Engineer: The target is CLIP-115, with this sequence: GSSGSSGAAEVGDDFLGDFVVGERVWVNGVKPGVVQYLGETQFAPGQWAGVVLDDPVGKNDGAVGGVRYFECPALQGIFTRPSKLTRQPSGPSSG

The starting antibody Fv, numbered sequentially along each chain, is: VH: QVQLQQSGGGSVKPGGSLKLSCSASGFTITDYTISWVRQTPEKRLEWVASMYTGGKILYPDTVKGRFTISRDTVKNIVYLQMSSLRSEDTAMYYCVRDAEAIDYWGQGTTVTVSS VL: DVLLTQTPLSLPVSLGEQASISCRSSQSLLDSSFLSDDEWYLQKPGQSPKLLIYKDLSRYSGVPDRFSGSGSGTDFTLKISRVEAEDLGIYYCFQFTRGLLTFGGGTKLEIK

Here is the predicted structure of the unmutated complex.
Amino acid sequence: GSSGSSGAAEVGDDFLGDFVVGERVWVNGVKPGVVQYLGETQFAPGQWAGVVLDDPVGKNDGAVGGVRYFECPALQGIFTRPSKLTRQPSGPSSG
Amino acid sequence: QVQLQQSGGGSVKPGGSLKLSCSASGFTITDYTISWVRQTPEKRLEWVASMYTGGKILYPDTVKGRFTISRDTVKNIVYLQMSSLRSEDTAMYYCVRDAEAIDYWGQGTTVTVSS
Amino acid sequence: DVLLTQTPLSLPVSLGEQASISCRSSQSLLDSSFLSDDEWYLQKPGQSPKLLIYKDLSRYSGVPDRFSGSGSGTDFTLKISRVEAEDLGIYYCFQFTRGLLTFGGGTKLEIK
């Protein structure tokens, strides 16, 4: 497309910014997990990231409203905006 | 079109039991998290039970061991079995549907626990 | 445990005026487990509560744009830019933290 990759990274279906499915992330800089979905959803407009959290502090198992976006153990899935993800922890607790 | 129709409330003495029903139409109850939330006479909202799409069940400590959420997936009904009722359990009980937020609330069922 | 404190408990307004309702968490969502999934619900007289604001301050379908949410960390605000009669009722904030569903104590919006 016109956005043209610089060749710095190969991304699969993660054309939604610079995150990729399978990437380790921190939700709001504090809750580690792995991206398992990027794109639109049926439950709300806009771009969403589905994340499998390391701990059961989420809301779902990868499905919402009868539509499955990914799979994970109960309460380990969450949907958030890609802008809330970071590639490194950001809190002082990381010290 | 989405509707949560509740029944089963009433008055009981302390120590008594009641079973609330929440009949869902317009969606399949196994596709959503279904929770019970009660509203006290002081208008405070309190969570009392959740059943997640994968079948996992959670309760707050205030009702754990006394309340049981269950469902009939053929009839599309969610239940709340309440036992060992106390005066502080007096409330309007709502069943609610959760799809990343609580998007539908039942009409409410009153439970009164008094001498 | 997370405690949500709403202020004020009662908010008398004139129609057409702005209203502002505050919700404060006893624990930062950054400290507890999760980011600002602060939600707002309105219970109109004689009705069940209904969703207004959810997920990163998005308005639920059909909610007028005079409603807006803001805030982060421990402090969140719901604003109504021009109050209409249909906006009267009790407003609740809500947070999901570590599997717990927590509601604020409620704010009654009423006519002066």

Analyst: All structures and binding outcomes here are computer predictions, not measurements.

Engineer: What happens in the first round, with VH Y52→N + VL S32→T?

Analyst: Predicted binding is greatly reduced. VH Y52, in CDR-H2, lies against the target's L75, while VL S32, in CDR-L1, only grazes K31. The variant cannot be placed reliably. Losing a ring beside a leucine is a plausible cause, though the changes are not separated.

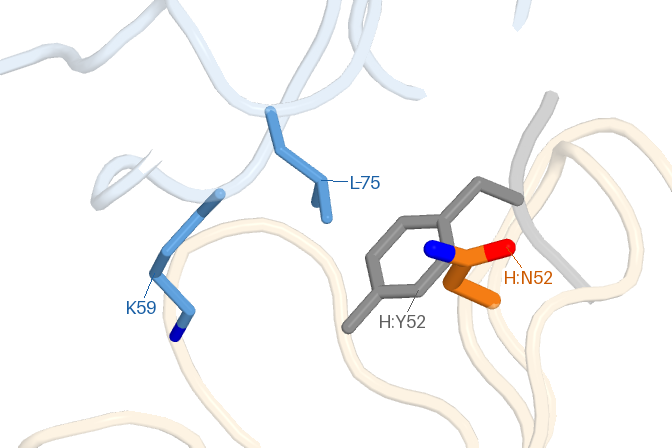
VH Y52→N near target K59 and L75, with the old side chain gray, the new one orange and target residues blue. Throughout, dashed lines are the polar contacts of just the one model drawn; the text goes by what most predictions agree on, which may be fewer bonds.

Engineer: And VL L30→F + VL Y54→K?

Analyst: The modelled interaction gets much weaker, with no dependable pose. VL L30, in CDR-L1, has no lasting contact, and framework residue VL Y54 just brushes the target's A44. Such sparse contacts don't explain the drop.

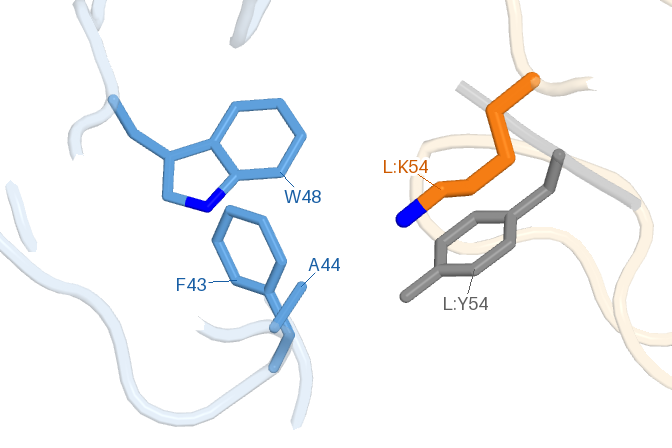
VL Y54→K near target F43, A44 and W48.

Engineer: What about VH L58→V + VL F96→P?

Analyst: Predicted binding falls sharply, and the pose is uncertain. VH L58, in CDR-H2, only skims the target's L75, but VL F96, in CDR-L3, rests on G58 and K59. Proline removes that broad face and may distort the loop.

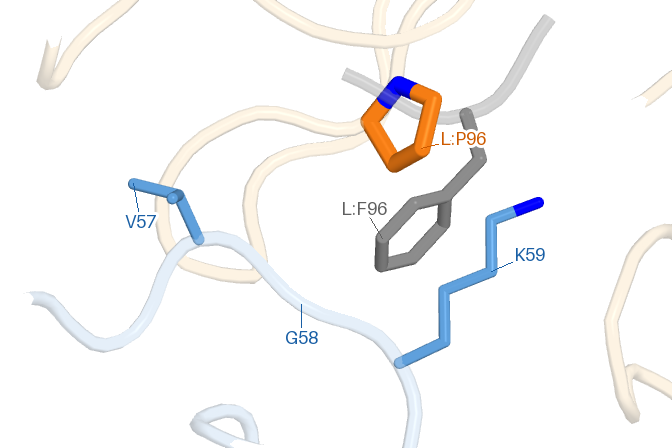
VL F96→P beside target V57, G58 and K59.

Engineer: How does VH A101→G + VL F96→Y + VL R98→K fare?

Analyst: Predicted binding is improved, and this becomes the running best. VL Y96 keeps the ring against the target's G58 and K59 and adds a hydrogen bond to the G58 backbone. Neither VH G101 in CDR-H3 nor VL K98 in CDR-L3 makes steady contact. VH E100 replaces VL E39 as K59's salt-bridge partner, and VL Y54 bonds to the backbone of target F43. The new hydroxyl is an appealing explanation, but it isn't isolated.

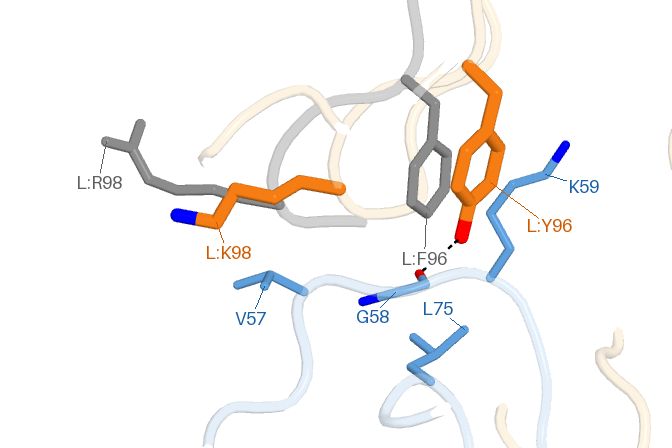
VL F96→Y + VL R98→K with target V57, G58, K59 and L75.

Engineer: From there, VH L58→F + VL L35→G + VL Y96→Q?

Analyst: The modelled interaction is far weaker, and no trustworthy pose emerges. In the running best, VH L58 meets the target's L75, VL L35 in CDR-L1 meets L53 and I78, and VL Y96 holds G58 and K59. Dropping both a leucine side chain and a ring probably costs too much nonpolar surface.

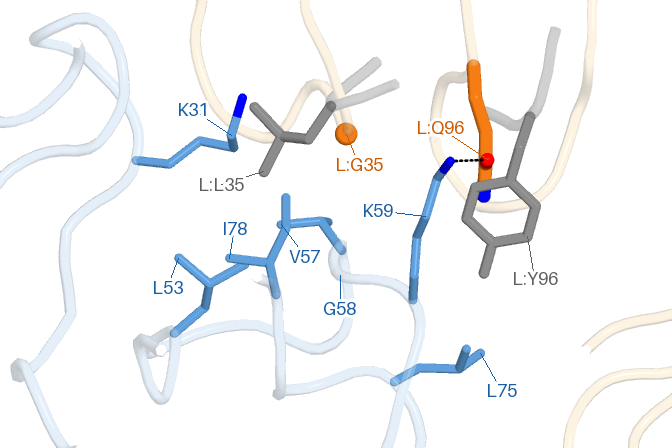
VL Y96→Q + VL L35→G near target L53, G58, K59 and I78.

Engineer: What comes of VH K56→L + VL F34→G?

Analyst: The modelled interaction gets stronger, so both changes join the running best. In CDR-H2, VH K56 touches the target's A74 and L75; leucine touches just L75, a good nonpolar match. In CDR-L1, VL F34 has no steady partner, whereas glycine makes a backbone hydrogen bond to target N28, perhaps through added flexibility. Either change could be responsible.

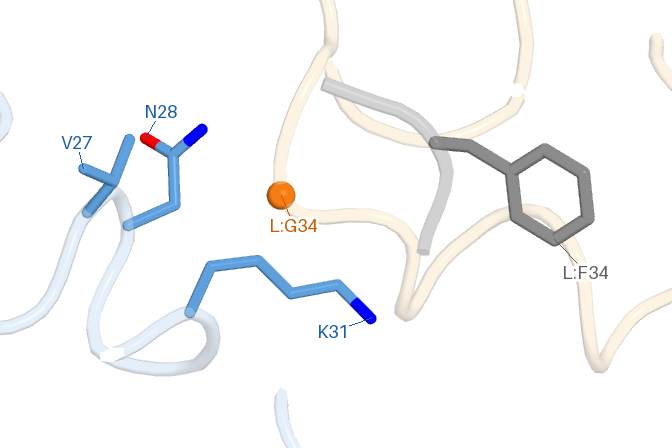
VL F34→G near target V27, N28 and K31, with the old binder laid onto the new pose.

Engineer: Next, VH L56→A + VL D56→Q + VL Y96→N?

Analyst: Predicted binding drops steeply, leaving no credible pose. VL D56, in CDR-L2, forms salt bridges with the target's R81 and K84, which neutral glutamine cannot do. The variant also trims the leucine beside target L75 and removes the ring beside K59, so the blame cannot be assigned.

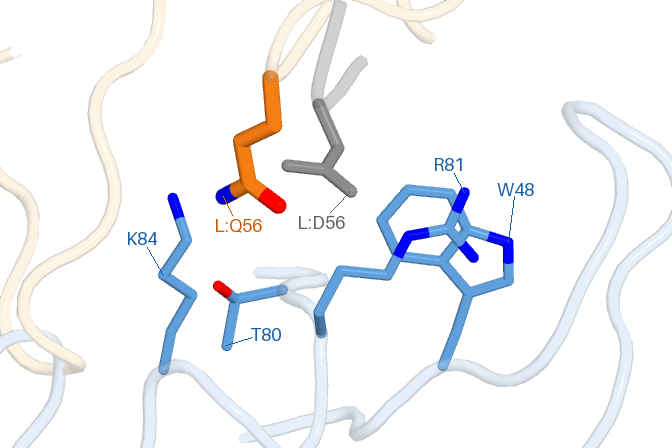
VL D56→Q near target W48, R81 and K84, with the variant laid onto the earlier pose.

Engineer: What does VL S36→N + VL K55→L do?

Analyst: It greatly weakens the modelled interaction. VL 36, in CDR-L1, has no steady contact either way. In CDR-L2, VL K55 lies along the target's F43 and W48 and hydrogen-bonds to the F79 backbone. Leucine keeps the aromatic contacts and removes a positive charge near target K59, but cannot make that bond. VL Y96 also loses its bond to G58. The polar tip seems to matter.

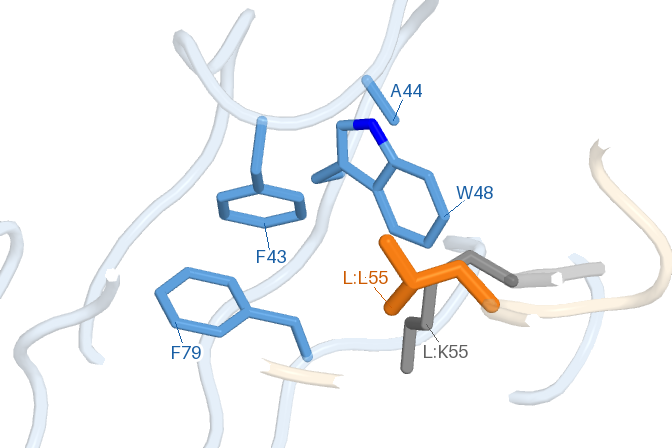
VL K55→L among target F43, A44, W48 and F79.

Engineer: And VH T33→I + VL S58→T?

Analyst: Predicted binding improves, giving a new running best. In CDR-H1, VH I33 reaches the target's K59, which threonine does not. In CDR-L2, VL 58 trades a glancing contact with R81 for a seat against P45. K59 now pairs with VH D98 instead of VH E100, and VL K55 no longer sits close to its charge. Each change adds nonpolar contact, which may explain the gain.

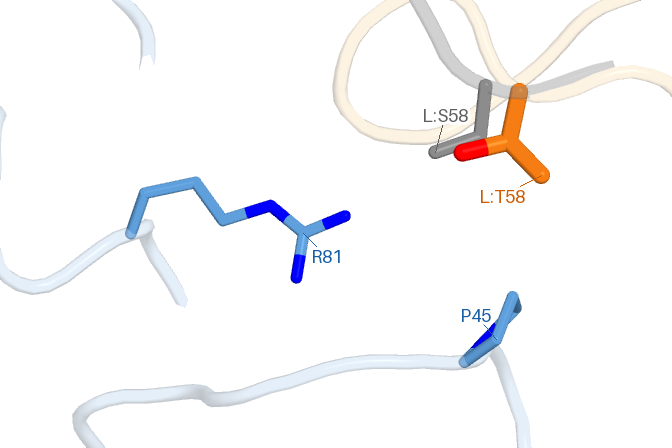
VL S58→T near target P45 and R81.

Engineer: How about VL G34→R + VL K55→R?

Analyst: Predicted binding is reduced. VL R34 gains a backbone hydrogen bond to the target's K31, but neighbouring VL L35 loses V27 and V57. VL R55 keeps W48 and the bond to F79 while giving up F43. The lost nonpolar contacts may outweigh the new bond.

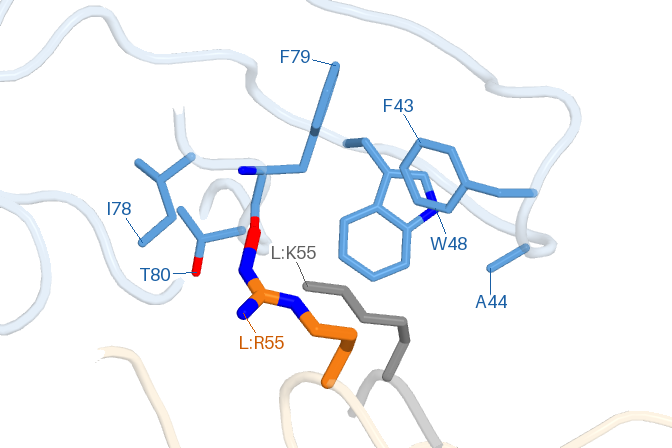
VL K55→R near target F43, W48 and F79.

Engineer: What follows from VH I33→T + VH L56→F?

Analyst: The modelled interaction weakens. VH F56 reaches the target's A74 as well as L75, but restoring threonine at VH 33 loses the contact with K59, and the VH D98 salt bridge goes too. That suggests isoleucine helps hold K59 in place, though phenylalanine could share the blame.

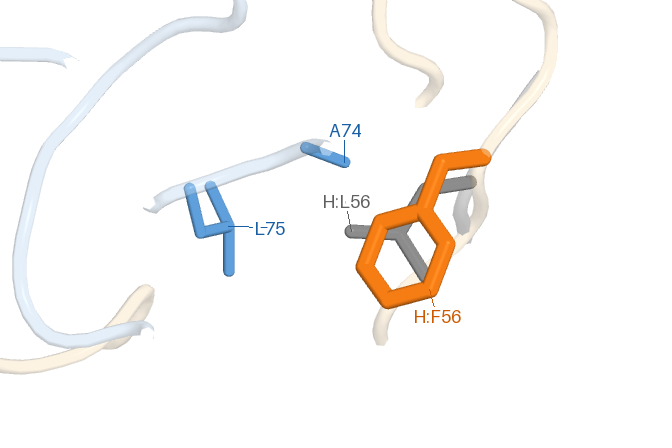
VH L56→F beside target A74 and L75.

Engineer: And VH A99→N + VL T58→I + VL Y60→F?

Analyst: Predicted binding is essentially unchanged, so the running best stays. In CDR-H3, VH 99 swaps faint contacts with the target's F43 and V64 for a hydrogen bond to Q42. VL I58 keeps P45 and adds W48, while VL 60, in CDR-L2, remains without a steady partner. The extra contacts bring no net gain.

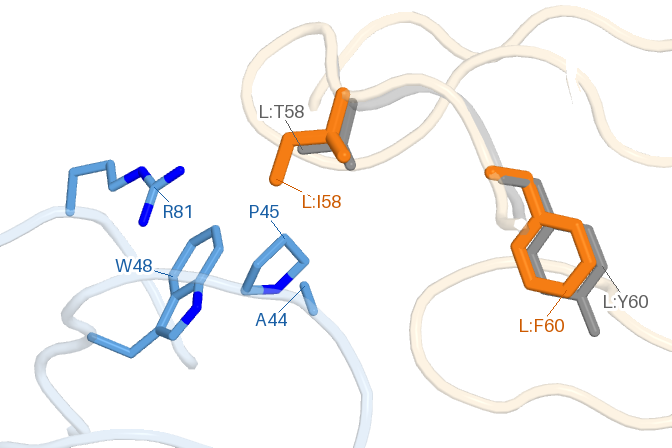
VL T58→I + VL Y60→F near target A44, P45, W48 and R81.

Engineer: What about VL T58→Y + VL K98→F?

Analyst: Predicted binding goes down. VL Y58 spreads across the target's A44, P45, W48 and R81, hydrogen-bonding to R81 and the P45 backbone. VL F98 touches V57, as the lysine now does. The interface looks richer, so the contacts don't account for this result.

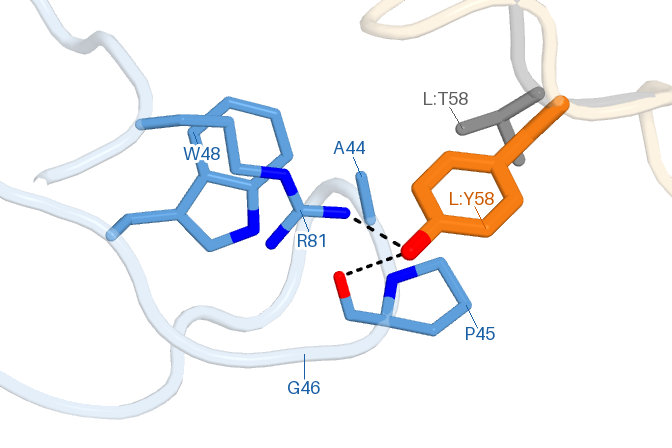
VL T58→Y with target A44, P45, W48 and R81.

Engineer: How does VH Y32→T + VL Y54→L come out?

Analyst: The modelled interaction is much weaker. In CDR-H1, VH T32 stays against the target's G65 and bonds to its backbone, but VH D31 loses its own bond there, and VH I33 leaves K59. VL L54 cannot keep tyrosine's hydrogen bond to the F43 backbone and hardly reaches A44. The loosening on both chains may add up.

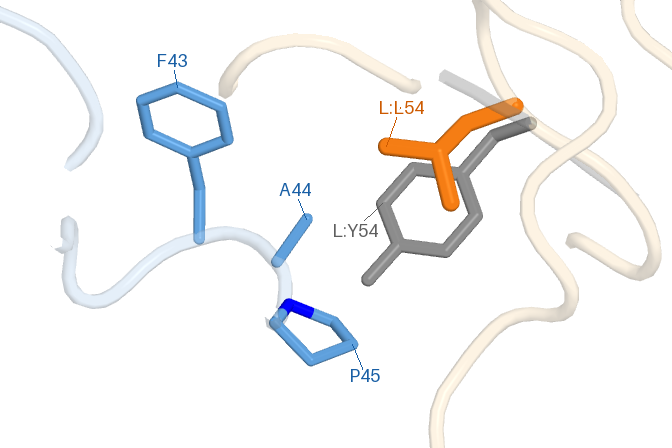
VL Y54→L near target F43, A44 and P45.

Engineer: Next, VH D31→Y + VL Y96→H?

Analyst: Predicted binding is reduced. In CDR-H1, VH Y31 still touches the target's G66, but the backbone-to-backbone bonds with G65 and G66 disappear. VL H96 keeps K59 yet loses G58, probably because it is shorter than tyrosine. K59 also slips from VH I33 and VH D98, pairing with VH E100 again.

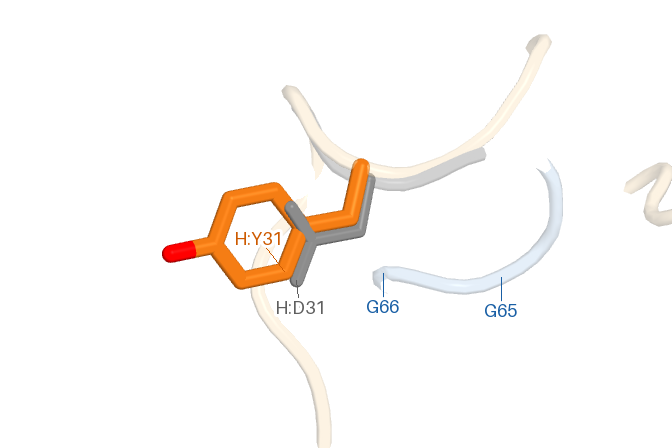
VH D31→Y beside target G65 and G66.

Engineer: And VL L35→D + VL Y54→F?

Analyst: The modelled interaction gets weaker. VL L35 nestles among the target's V27, K31, V57 and I78; aspartate, poorly suited to that largely nonpolar patch, touches only N28. VL F54 keeps A44 but lacks the hydroxyl that bonds to F43. Either loss could matter.

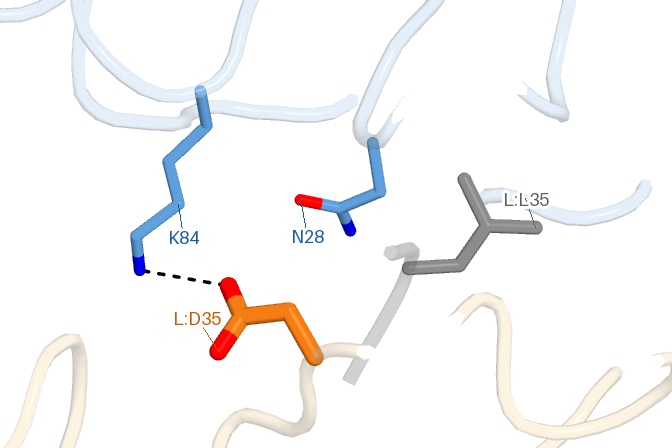
VL L35→D near target N28 and K84, with the old binder laid onto the new pose.

Engineer: What happens with VL Y54→V + VL Y96→I?

Analyst: Predicted binding is heavily reduced. The pose shifts, VL V54 has no steady contact, and VL I96 scarcely reaches the target's K59. The tyrosines' bonds to the F43 and G58 backbones are gone, as is the VH D98 salt bridge. These branched side chains seem to supply neither the reach nor the polar tip needed.

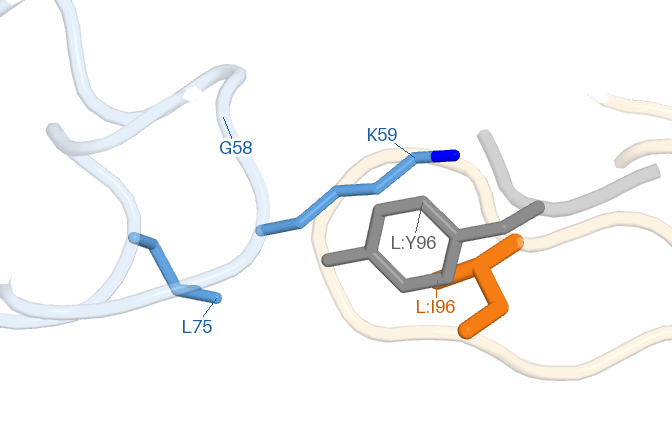
VL Y96→I near target G58, K59 and L75.

Engineer: And VH L56→I + VL D56→Q?

Analyst: The modelled interaction weakens greatly. VH I56 still meets the target's L75, but VL Q56 trades the R81 salt bridge for a hydrogen bond to K84. Both variants with this glutamine fare much worse, which points to the negative charge, although neither isolates it.

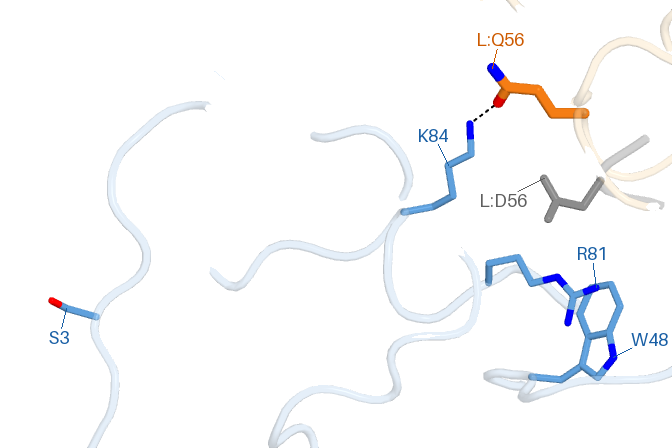
VL D56→Q near target W48, R81 and K84.

Engineer: Which design is best overall?

Analyst: The one from round nine, with predicted binding far above the start and a confidently modelled interface. It carries VH T33→I + VH K56→L + VH A101→G + VL F34→G + VL S58→T + VL F96→Y + VL R98→K.

Its sequence is: VH: QVQLQQSGGGSVKPGGSLKLSCSASGFTITDYIISWVRQTPEKRLEWVASMYTGGLILYPDTVKGRFTISRDTVKNIVYLQMSSLRSEDTAMYYCVRDAEGIDYWGQGTTVTVSS VL: DVLLTQTPLSLPVSLGEQASISCRSSQSLLDSSGLSDDEWYLQKPGQSPKLLIYKDLTRYSGVPDRFSGSGSGTDFTLKISRVEAEDLGIYYCFQYTKGLLTFGGGTKLEIK

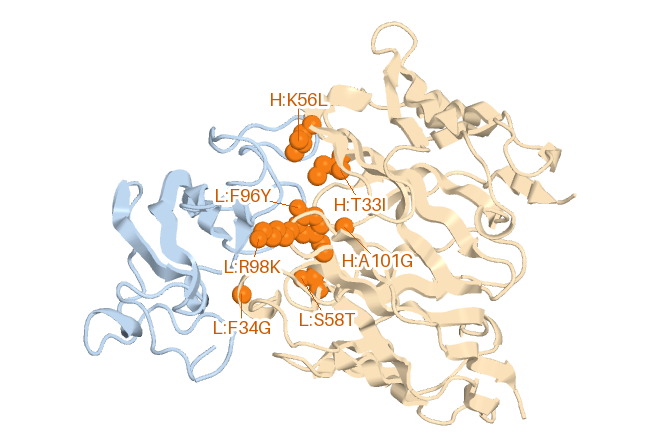
The whole final complex, with the target pale blue, the binder pale orange and side chains that differ from the start as orange spheres.

Engineer: So what does this target want from a binder?

Analyst: The predictions favor surrounding the target's K59 with tyrosine at VL 96, isoleucine at VH 33 and an acid at VH 98. They favor polar tips that reach the target's backbone: VL Y96 to G58, VL Y54 to F43, and VL K55 to F79 while its stem lies along F43 and W48. An acid at VL 56 suits R81, and VH D31 and Y32 fit the glycines G65 and G66.

Nonpolar contact completes the modelled interface: VL L35 in the patch of target V27, V57 and I78, VH Y52 and L56 against L75, and a modest side chain at VL 58 against P45.

With the caveat that changes always come in groups, the predictions argue against losing the rings at VL 54 and 96, neutralizing VL 55 or 56, and putting glycine or an acid at VL 35. Extra bulk or contacts alone do not reliably improve predicted binding.